The target was a bacterial transcription regulator PadR N-terminal domain-containing protein.

Target sequence: MPSLLLAALLDGPAHGYELMDRLEASSGGSWRPSPGSVYPLLQSFVDGGLVEGSDANGRRVFALTDAGREQALQGQDGDIATEEAATHEELHHSPLRTEMERLKAAARQVSSSEASAEQMEQAIAAVRNARQTLYRILMDQ

Starting minibinder sequence: SARRERLAQILLNILFEEFARDDGEALDFFDELPYGFVNGSLTARQVLERMREFVPDEPEFRELVDEALAQ

Modelled complex:
Amino acid sequence: MPSLLLAALLDGPAHGYELMDRLEASSGGSWRPSPGSVYPLLQSFVDGGLVEGSDANGRRVFALTDAGREQALQGQDGDIATEEAATHEELHHSPLRTEMERLKAAARQVSSSEASAEQMEQAIAAVRNARQTLYRILMDQ
Amino acid sequence: SARRERLAQILLNILFEEFARDDGEALDFFDELPYGFVNGSLTARQVLERMREFVPDEPEFRELVDEALAQ
């Protein structure tokens, strides 16, 4: 991921959340990093002189230094960050991912049906409750 | 505490999933929280208190934040 994040700044300066958007887009929407993975890397790039942070309209903007641009361009020839993301997904292949795909398919069928507004609200509530259960699992660890 | 710090990071991740993709206006408020946390300019308690103060009317998220503050 470090090489991907550095390369994402080649498109211009960005806020950390915009970099998360750029990384998601470059993976075709299959993967989006969290703030917990992005911001420590940004700090280490700042500490290493590859990235600089500045204030633009009251928000923190990150940009490549000359050294960071050189390293970002060098990394584009190697597809290391894509390999790192693929390896991470392989390690996390699980029944949970299978159930998410099944839920996605079911939700798609409901969305394309003649569901009433009340039925659509029931479907949304079910998905929301599942999401909240997952957050509770995270909080209780 | 170490647990409060871990929960603050979990809640930052949730905050960005729930609010950062909605409307750009909330992003101005939240932009400095993760960076301030990682560079040490904000403590876990300060991050949690700011989340609690500026989160839209979302009682379920506020409960999680309050739980983390109690650690």

All structures and outcomes here are computed predictions, and none was tested by experiment.

## Design 1

For binding to the target, N13->D + L27->A + Y35->N was predicted to be very harmful. In the starting binder, N13 on helix 1 hydrogen-bonded to the backbone of target G36. On helix 2, L27 lay against target Y17, while Y35 nestled among target Y39, Q43, R60 and F62. The variant could not be placed reliably, perhaps because it removed nonpolar surface and swapped an amide for a charged group that normally donates no hydrogen bond.

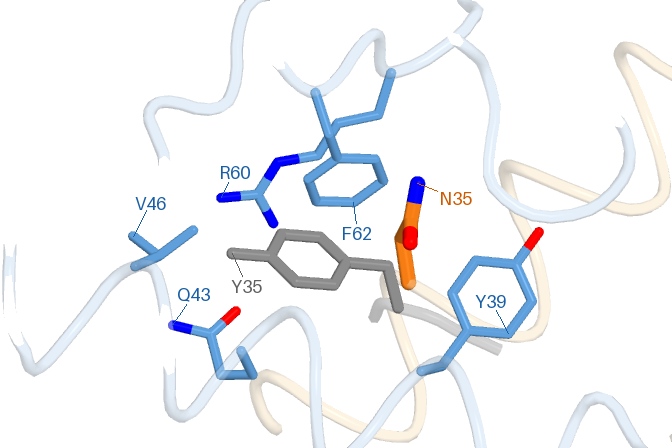
Binder Y35->N is shown with the old side chain gray, the new one orange, and target Y39, Q43, R60 and F62 blue. Dashes in these pictures mark polar contacts in a single prediction; the discussion ignores those that don't recur across predictions.

## Design 2

Upon N13->Y + E32->H, the modelled complex formed less readily than with the starting design. Binder Y13 still touched target S34 but gave up P35 and the bond to G36. On helix 2, H32 reached target G58 and R59, where glutamate had made no lasting contact. That gain apparently did not make up for losing a small amide suited to bonding with backbone.

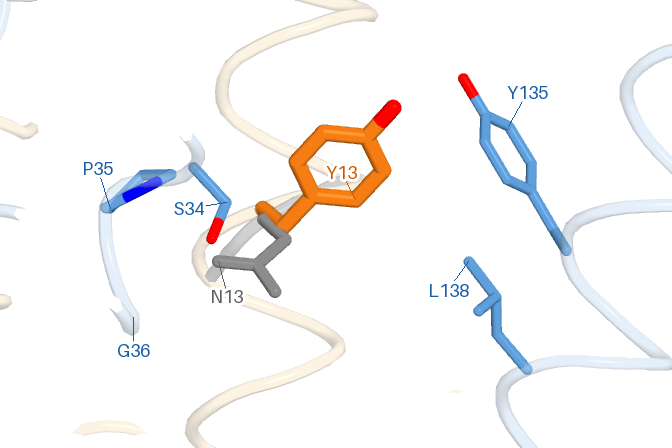
Binder N13->Y is shown beside target S34, P35 and G36.

## Design 3

Scoring R6->L + R21->W + P34->I suggested poorer predicted binding than the start. On binder helix 1, R6 had bonded to the backbone of target Q141 and R21 had formed a salt bridge with target E24. Neither hydrophobic replacement found a steady partner, so these sites may favor long polar side chains. On helix 2, I34 kept target Y39 but lost P35.

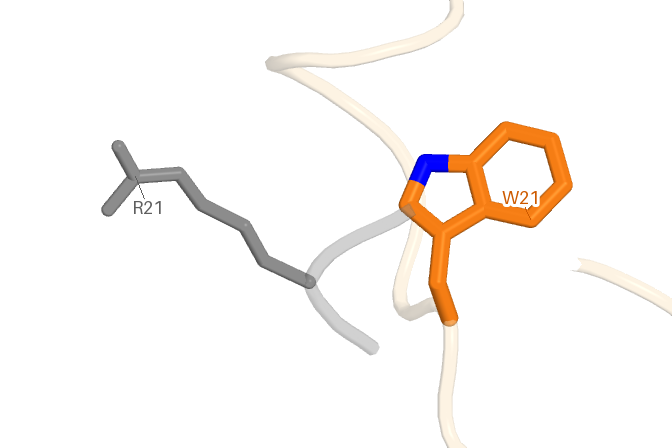
Binder R21->W is shown with the old binder laid onto the new pose and no target residue near enough to draw.

## Design 4

L7->R + L11->R + D28->H was computed to do great harm to binding, leaving no dependable model of the complex. The starting binder's L7 and L11, a turn apart on helix 1, both pressed on target M139, and D28 on helix 2 paired with target R59. Arginines probably suited the greasy methionine poorly, and histidine lacked the negative charge for that salt bridge.

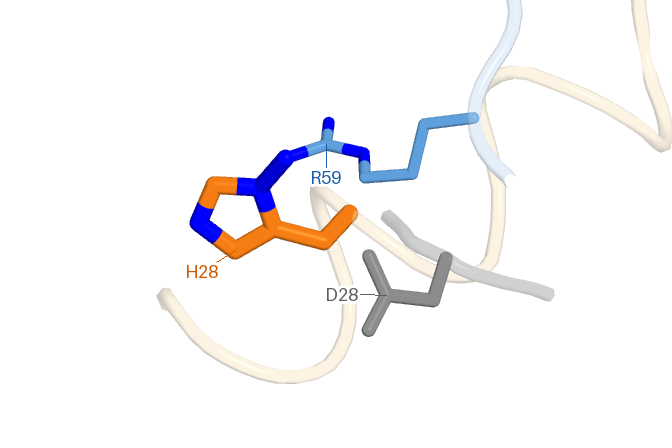
Binder D28->H is shown next to target R59.

## Design 5

Upon R3->V + Q9->Y + E18->W, the complex was predicted to form far less readily. Along the starting binder's helix 1, R3 bonded to the backbone of target M139, Q9 rested on target G36, and E18 made a salt bridge with target R131 and a hydrogen bond with Y135. The variant's position was too uncertain to read, but valine's side chain cannot hydrogen-bond and tryptophan cannot form a salt bridge.

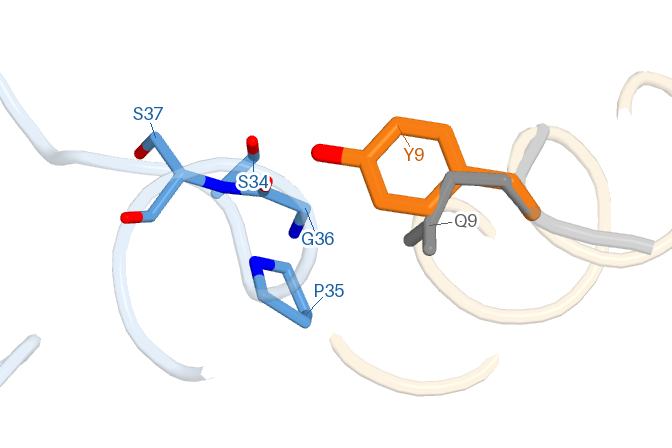
Binder Q9->Y is shown near target S34, P35, G36 and S37, with the variant laid onto the earlier design's pose.

## Design 6

Scoring I10->F + I14->L + R21->A pointed to much poorer predicted binding. On binder helix 1, I10 had fitted against target L138 and I14 against target Y135. Their replacements stayed hydrophobic, so shape may have mattered, although alanine also removed the charge that paired with target E24. No trustworthy arrangement emerged to separate these possibilities.

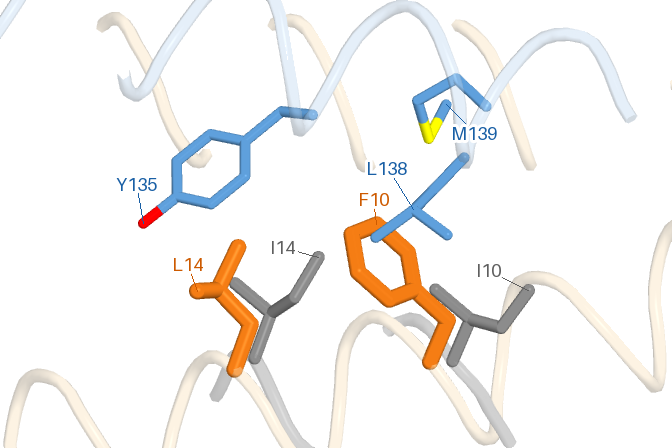
Binder I10->F + I14->L is shown with target Y135, L138 and M139.

## Design 7

For binding, I14->Y + L27->I was strongly detrimental in the prediction, and the starting design remained the best design so far. Binder I14 had contacted target Y135, and binder L27 target Y17. A larger, more polar ring at the first site or altered branching at the second may have spoiled the fit, but the variant had no reliable placement to confirm either.

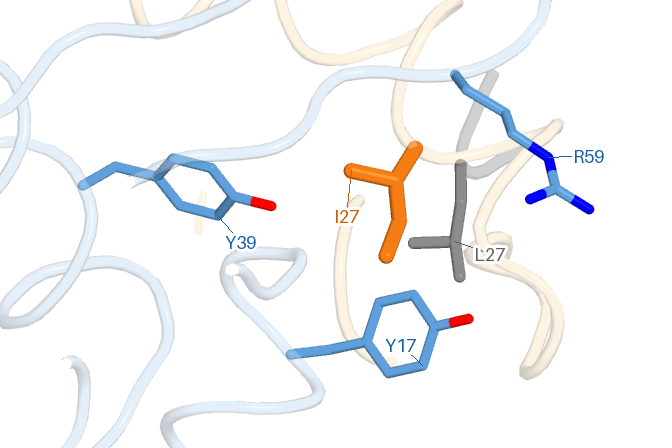
Binder L27->I is shown with target Y17, Y39 and R59.

## Design 8

Upon F16->W + L27->A + Y35->M, the modelled complex formed more readily, and these edits were carried forward. On binder helix 1, W16 offered a larger ring to the same target residues, Y17, M20 and P35. On helix 2, A27 still reached target Y17, and flexible M35 lay against target Y39, Q43 and F62 without tyrosine's hydrogen bond to Q43. Elsewhere, binder E17 gained a salt bridge with target R32. No edit could be credited alone, but the tyrosine hydroxyl appeared dispensable.

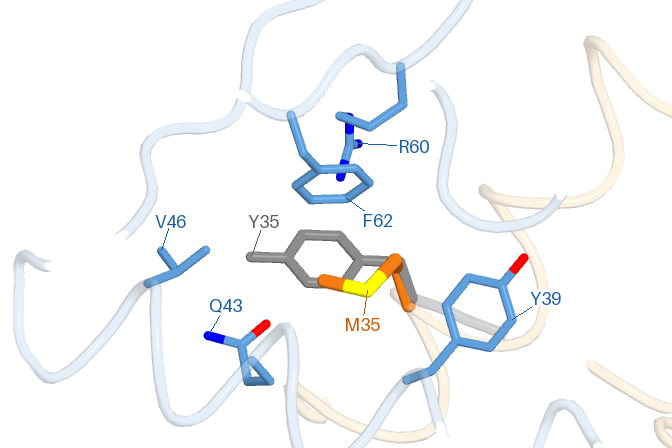
Binder Y35->M is shown among target Y39, Q43, V46, R60 and F62.

## Design 9

Scoring I10->R + P34->N suggested better predicted binding than design 8, making this the best design so far. Binder R10 preserved isoleucine's packing against target L138 and added hydrogen bonds to that residue's backbone and to target Q141. Arginine's nonpolar stem and polar tip seemed well matched to this end of a target helix. Binder N34 touched target Y39 as proline had, and its share of the gain was unclear.

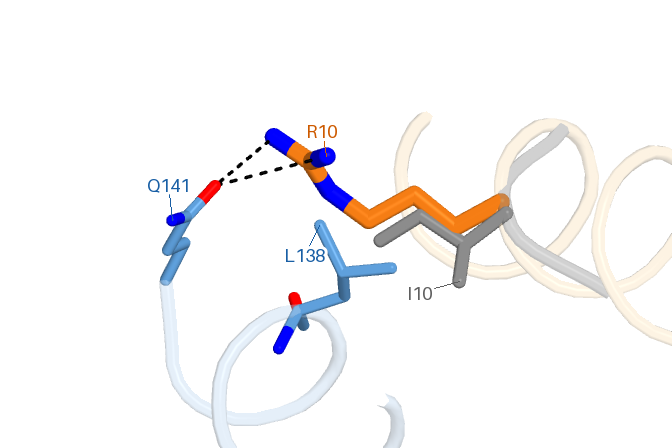
Binder I10->R is shown beside target L138 and Q141.

## Design 10

Relative to design 9, L11->F + N13->V + F61->E was expected to be very harmful to binding. Binder F11 stayed on target M139, but V13 lost the bond to target G36. On helix 4, E61 exchanged ring packing against target Q132 and Y135 for a salt bridge with R131. The new charge pair was probably poor compensation for the aromatic contact and the backbone bond.

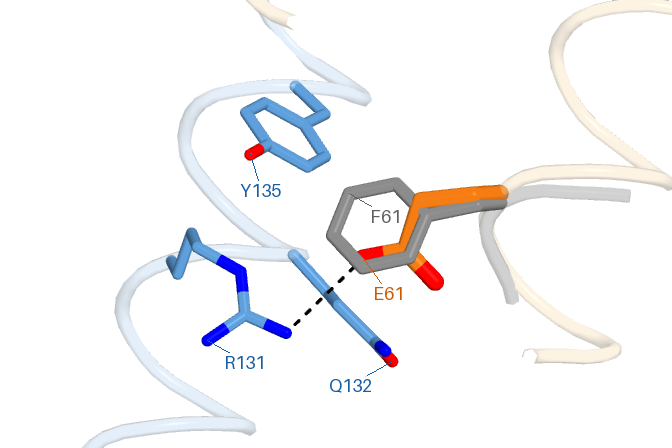
Binder F61->E is shown with target R131, Q132 and Y135.

## Design 11

Upon R10->L + N34->I + V38->F, the complex was computed to form less readily than with design 9. Binder L10 met target L138 and M139 but lacked arginine's hydrogen bonds. On helix 2, I34 added target P35, while the bulky F38 kept target P40 and left Y39 and Q43 for G36. Greater hydrophobicity apparently could not replace the polar bonds and valine's compact fit.

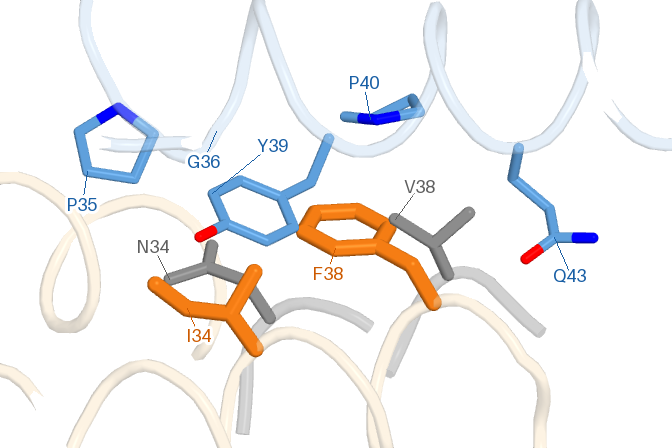
Binder V38->F + N34->I is shown against target P35, G36, Y39, P40 and Q43.

## Design 12

Scoring E17->S + M35->I + A68->M indicated far poorer predicted binding than design 9. Serine at binder position 17 gave up the salt bridge with target R32. Branched I35 retained target Y39 and R60 but not Q43 or F62, perhaps lacking methionine's reach. On helix 4, M68 found target M139, while binder R3 lost its bond to that residue's backbone.

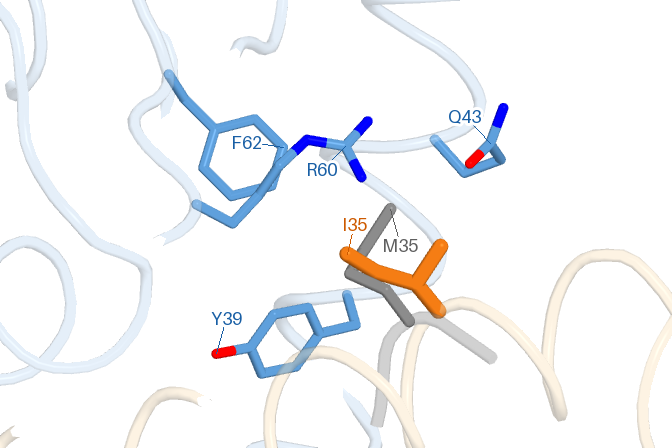
Binder M35->I is shown among target Y39, Q43, R60 and F62.

## Design 13

For binding, R3->K + W16->R + N39->D was a large predicted setback from design 9. Binder K3 kept the positive charge but not arginine's bonds to the backbone of target M139 and Q141. Binder R16 retained target Y17, lost M20 and P35, and sat near target R32, where like charges probably repelled. Position 39 on binder helix 2 only grazed target Q43 before and after.

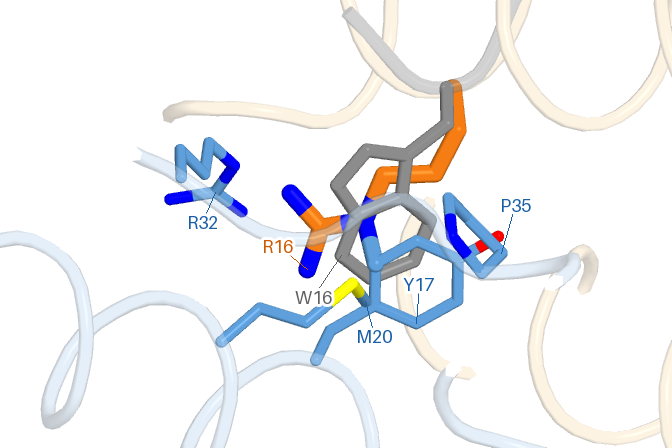
Binder W16->R is shown with target Y17, M20, R32 and P35.

## Design 14

Upon T43->S + P56->A + L64->F, the modelled complex formed more readily than with design 9, and all three edits were kept. On binder helix 4, leucine had touched only target M139, whereas F64 spread across target Y135, R136 and M139. Binder positions 43 and 56 lay in loops with no persistent target contact either way. The broader ring was the likeliest explanation, though it was not tested alone.

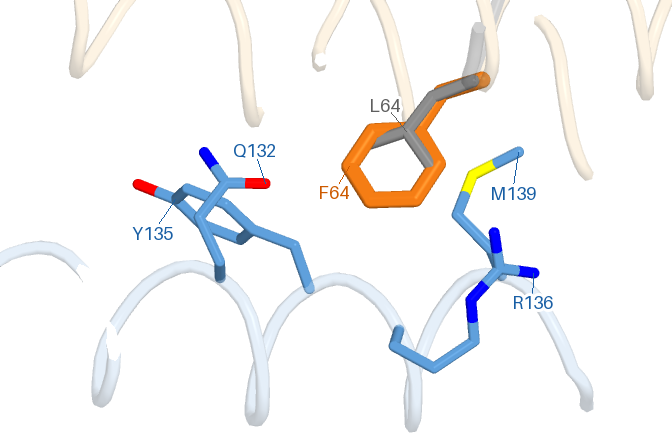
Binder L64->F is shown against target Q132, Y135, R136 and M139.

## Design 15

Scoring W16->N + F30->L suggested better predicted binding than design 14, and this became the best design so far. Binder N16 surrendered tryptophan's contacts with target Y17, M20 and R32, kept P35, and hydrogen-bonded to Y39. Binder A20 and R21 now met target Y17, and R21 switched its salt bridge from target E24 to D21. The smaller side chain may have let helix 1 settle differently. Position 30 on helix 2 had no stable target partner before or after.

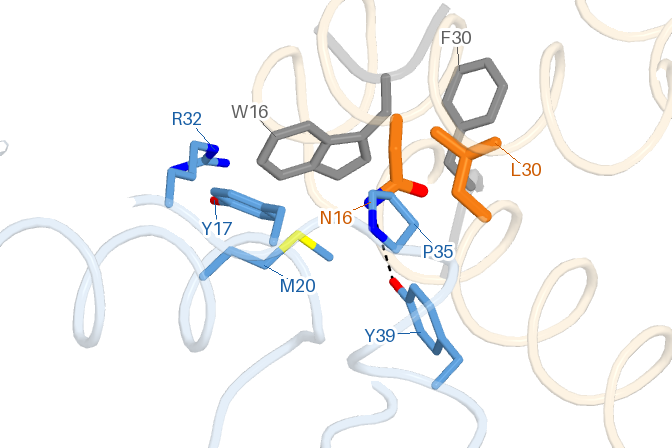
Binder W16->N + F30->L is shown with target Y17, M20, R32, P35 and Y39.

## Design 16

Compared with design 15, D28->S + F64->H + E67->Q was predicted to harm binding severely. Binder D28 had by now a hydrogen bond to target H15 and both a salt bridge and a backbone bond with R60, whereas serine merely rested on target R59. On helix 4, H64 kept only target M139, and Q67 lost the salt bridge with target R136. Removing acids that faced arginines and shrinking the ring plausibly both contributed.

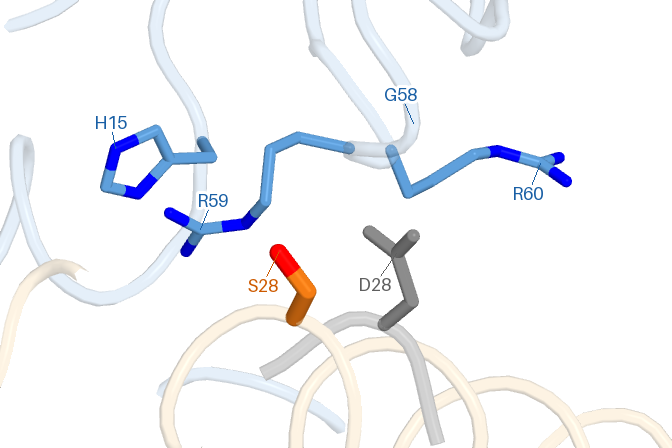
Binder D28->S is shown near target H15, G58, R59 and R60.

## Design 17

Upon V38->A + E60->Q + F61->V, the computed complex formed far less readily than with design 15. Binder A38 no longer reached target Q43, and V61 lost phenylalanine's contact with target Y135, although Q60 gained a hydrogen bond to target Q132. Hydrogen bonds from binder R6, N13 and N16 also vanished, suggesting that the smaller side chains unsettled the wider interface.

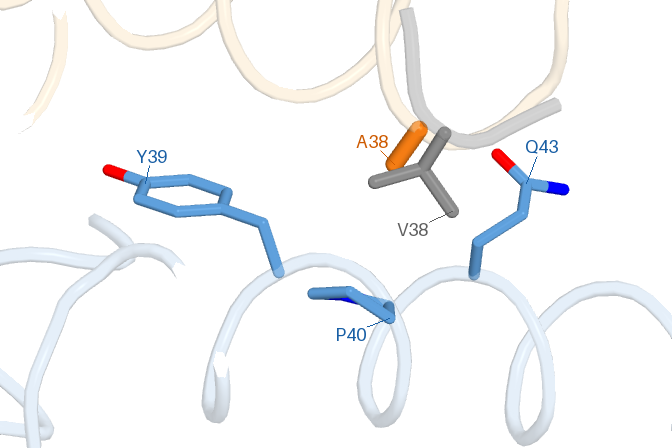
Binder V38->A is shown beside target Y39, P40 and Q43.

## Design 18

Scoring R6->Y + A20->I + N34->W suggested poorer predicted binding than design 15. Binder Y6 only brushed target L138 and Q141, without arginine's backbone bond, while I20 stayed on target Y17. Binder W34 extended from target Y39 onto P35 and G36, but binder N13 lost target P35 and R10 lost its bond to target L138. The extra packing apparently did not repay these losses.

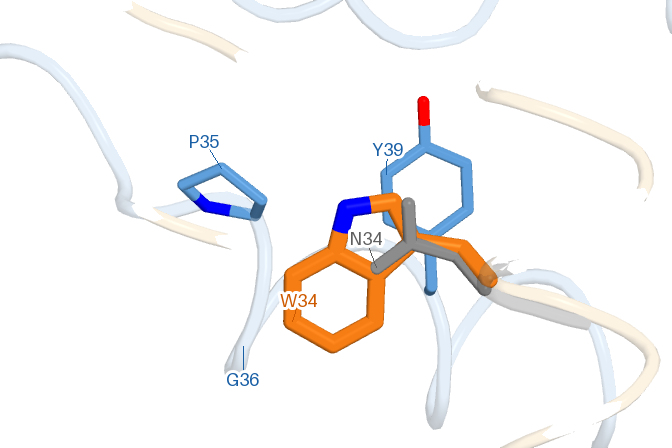
Binder N34->W is shown against target P35, G36 and Y39.

## What the target wants from a binder

Design 15 was the best overall, with a confidently modelled interface and far better predicted binding than the start. It carried I10->R + F16->N + L27->A + F30->L + P34->N + Y35->M + T43->S + P56->A + L64->F.

Final sequence: SARRERLAQRLLNILNEEFARDDGEAADFLDELNMGFVNGSLSARQVLERMREFVADEPEFREFVDEALAQ

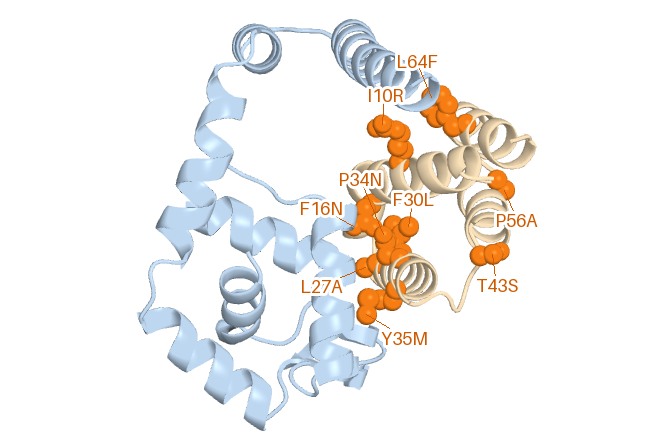
The whole final complex is shown with the target pale blue, the binder pale orange, and side chains that differ from the start as orange spheres.

Because edits always came in groups, the preferences of single positions are inferences. Around target Y135 and M139, the predictions favored a hydrophobic binder face: aliphatic L7, L11 and I14, with aromatic F61 and F64. At its edges they favored binder arginines 3, 6 and 10 bonding to the target's terminal backbone, and glutamates 18 and 67 facing target R131 and R136.

Around target P35, G36, Y39 and Q43, they favored small hydrogen-bonding amides at binder positions 13 and 16, flexible methionine at 35 and compact valine at 38. Asparagine was accommodated at 34, and alanine sufficed at 27. Acids at binder positions 17 and 28 complemented target R32 and R60.

The predictions disfavored designs that put charges into the hydrophobic face, placed arginine at binder position 16, removed acids facing target arginines, or traded backbone-bonding side chains for hydrophobic ones. Extra contact seldom helped when established hydrogen bonds and close packing were lost with it.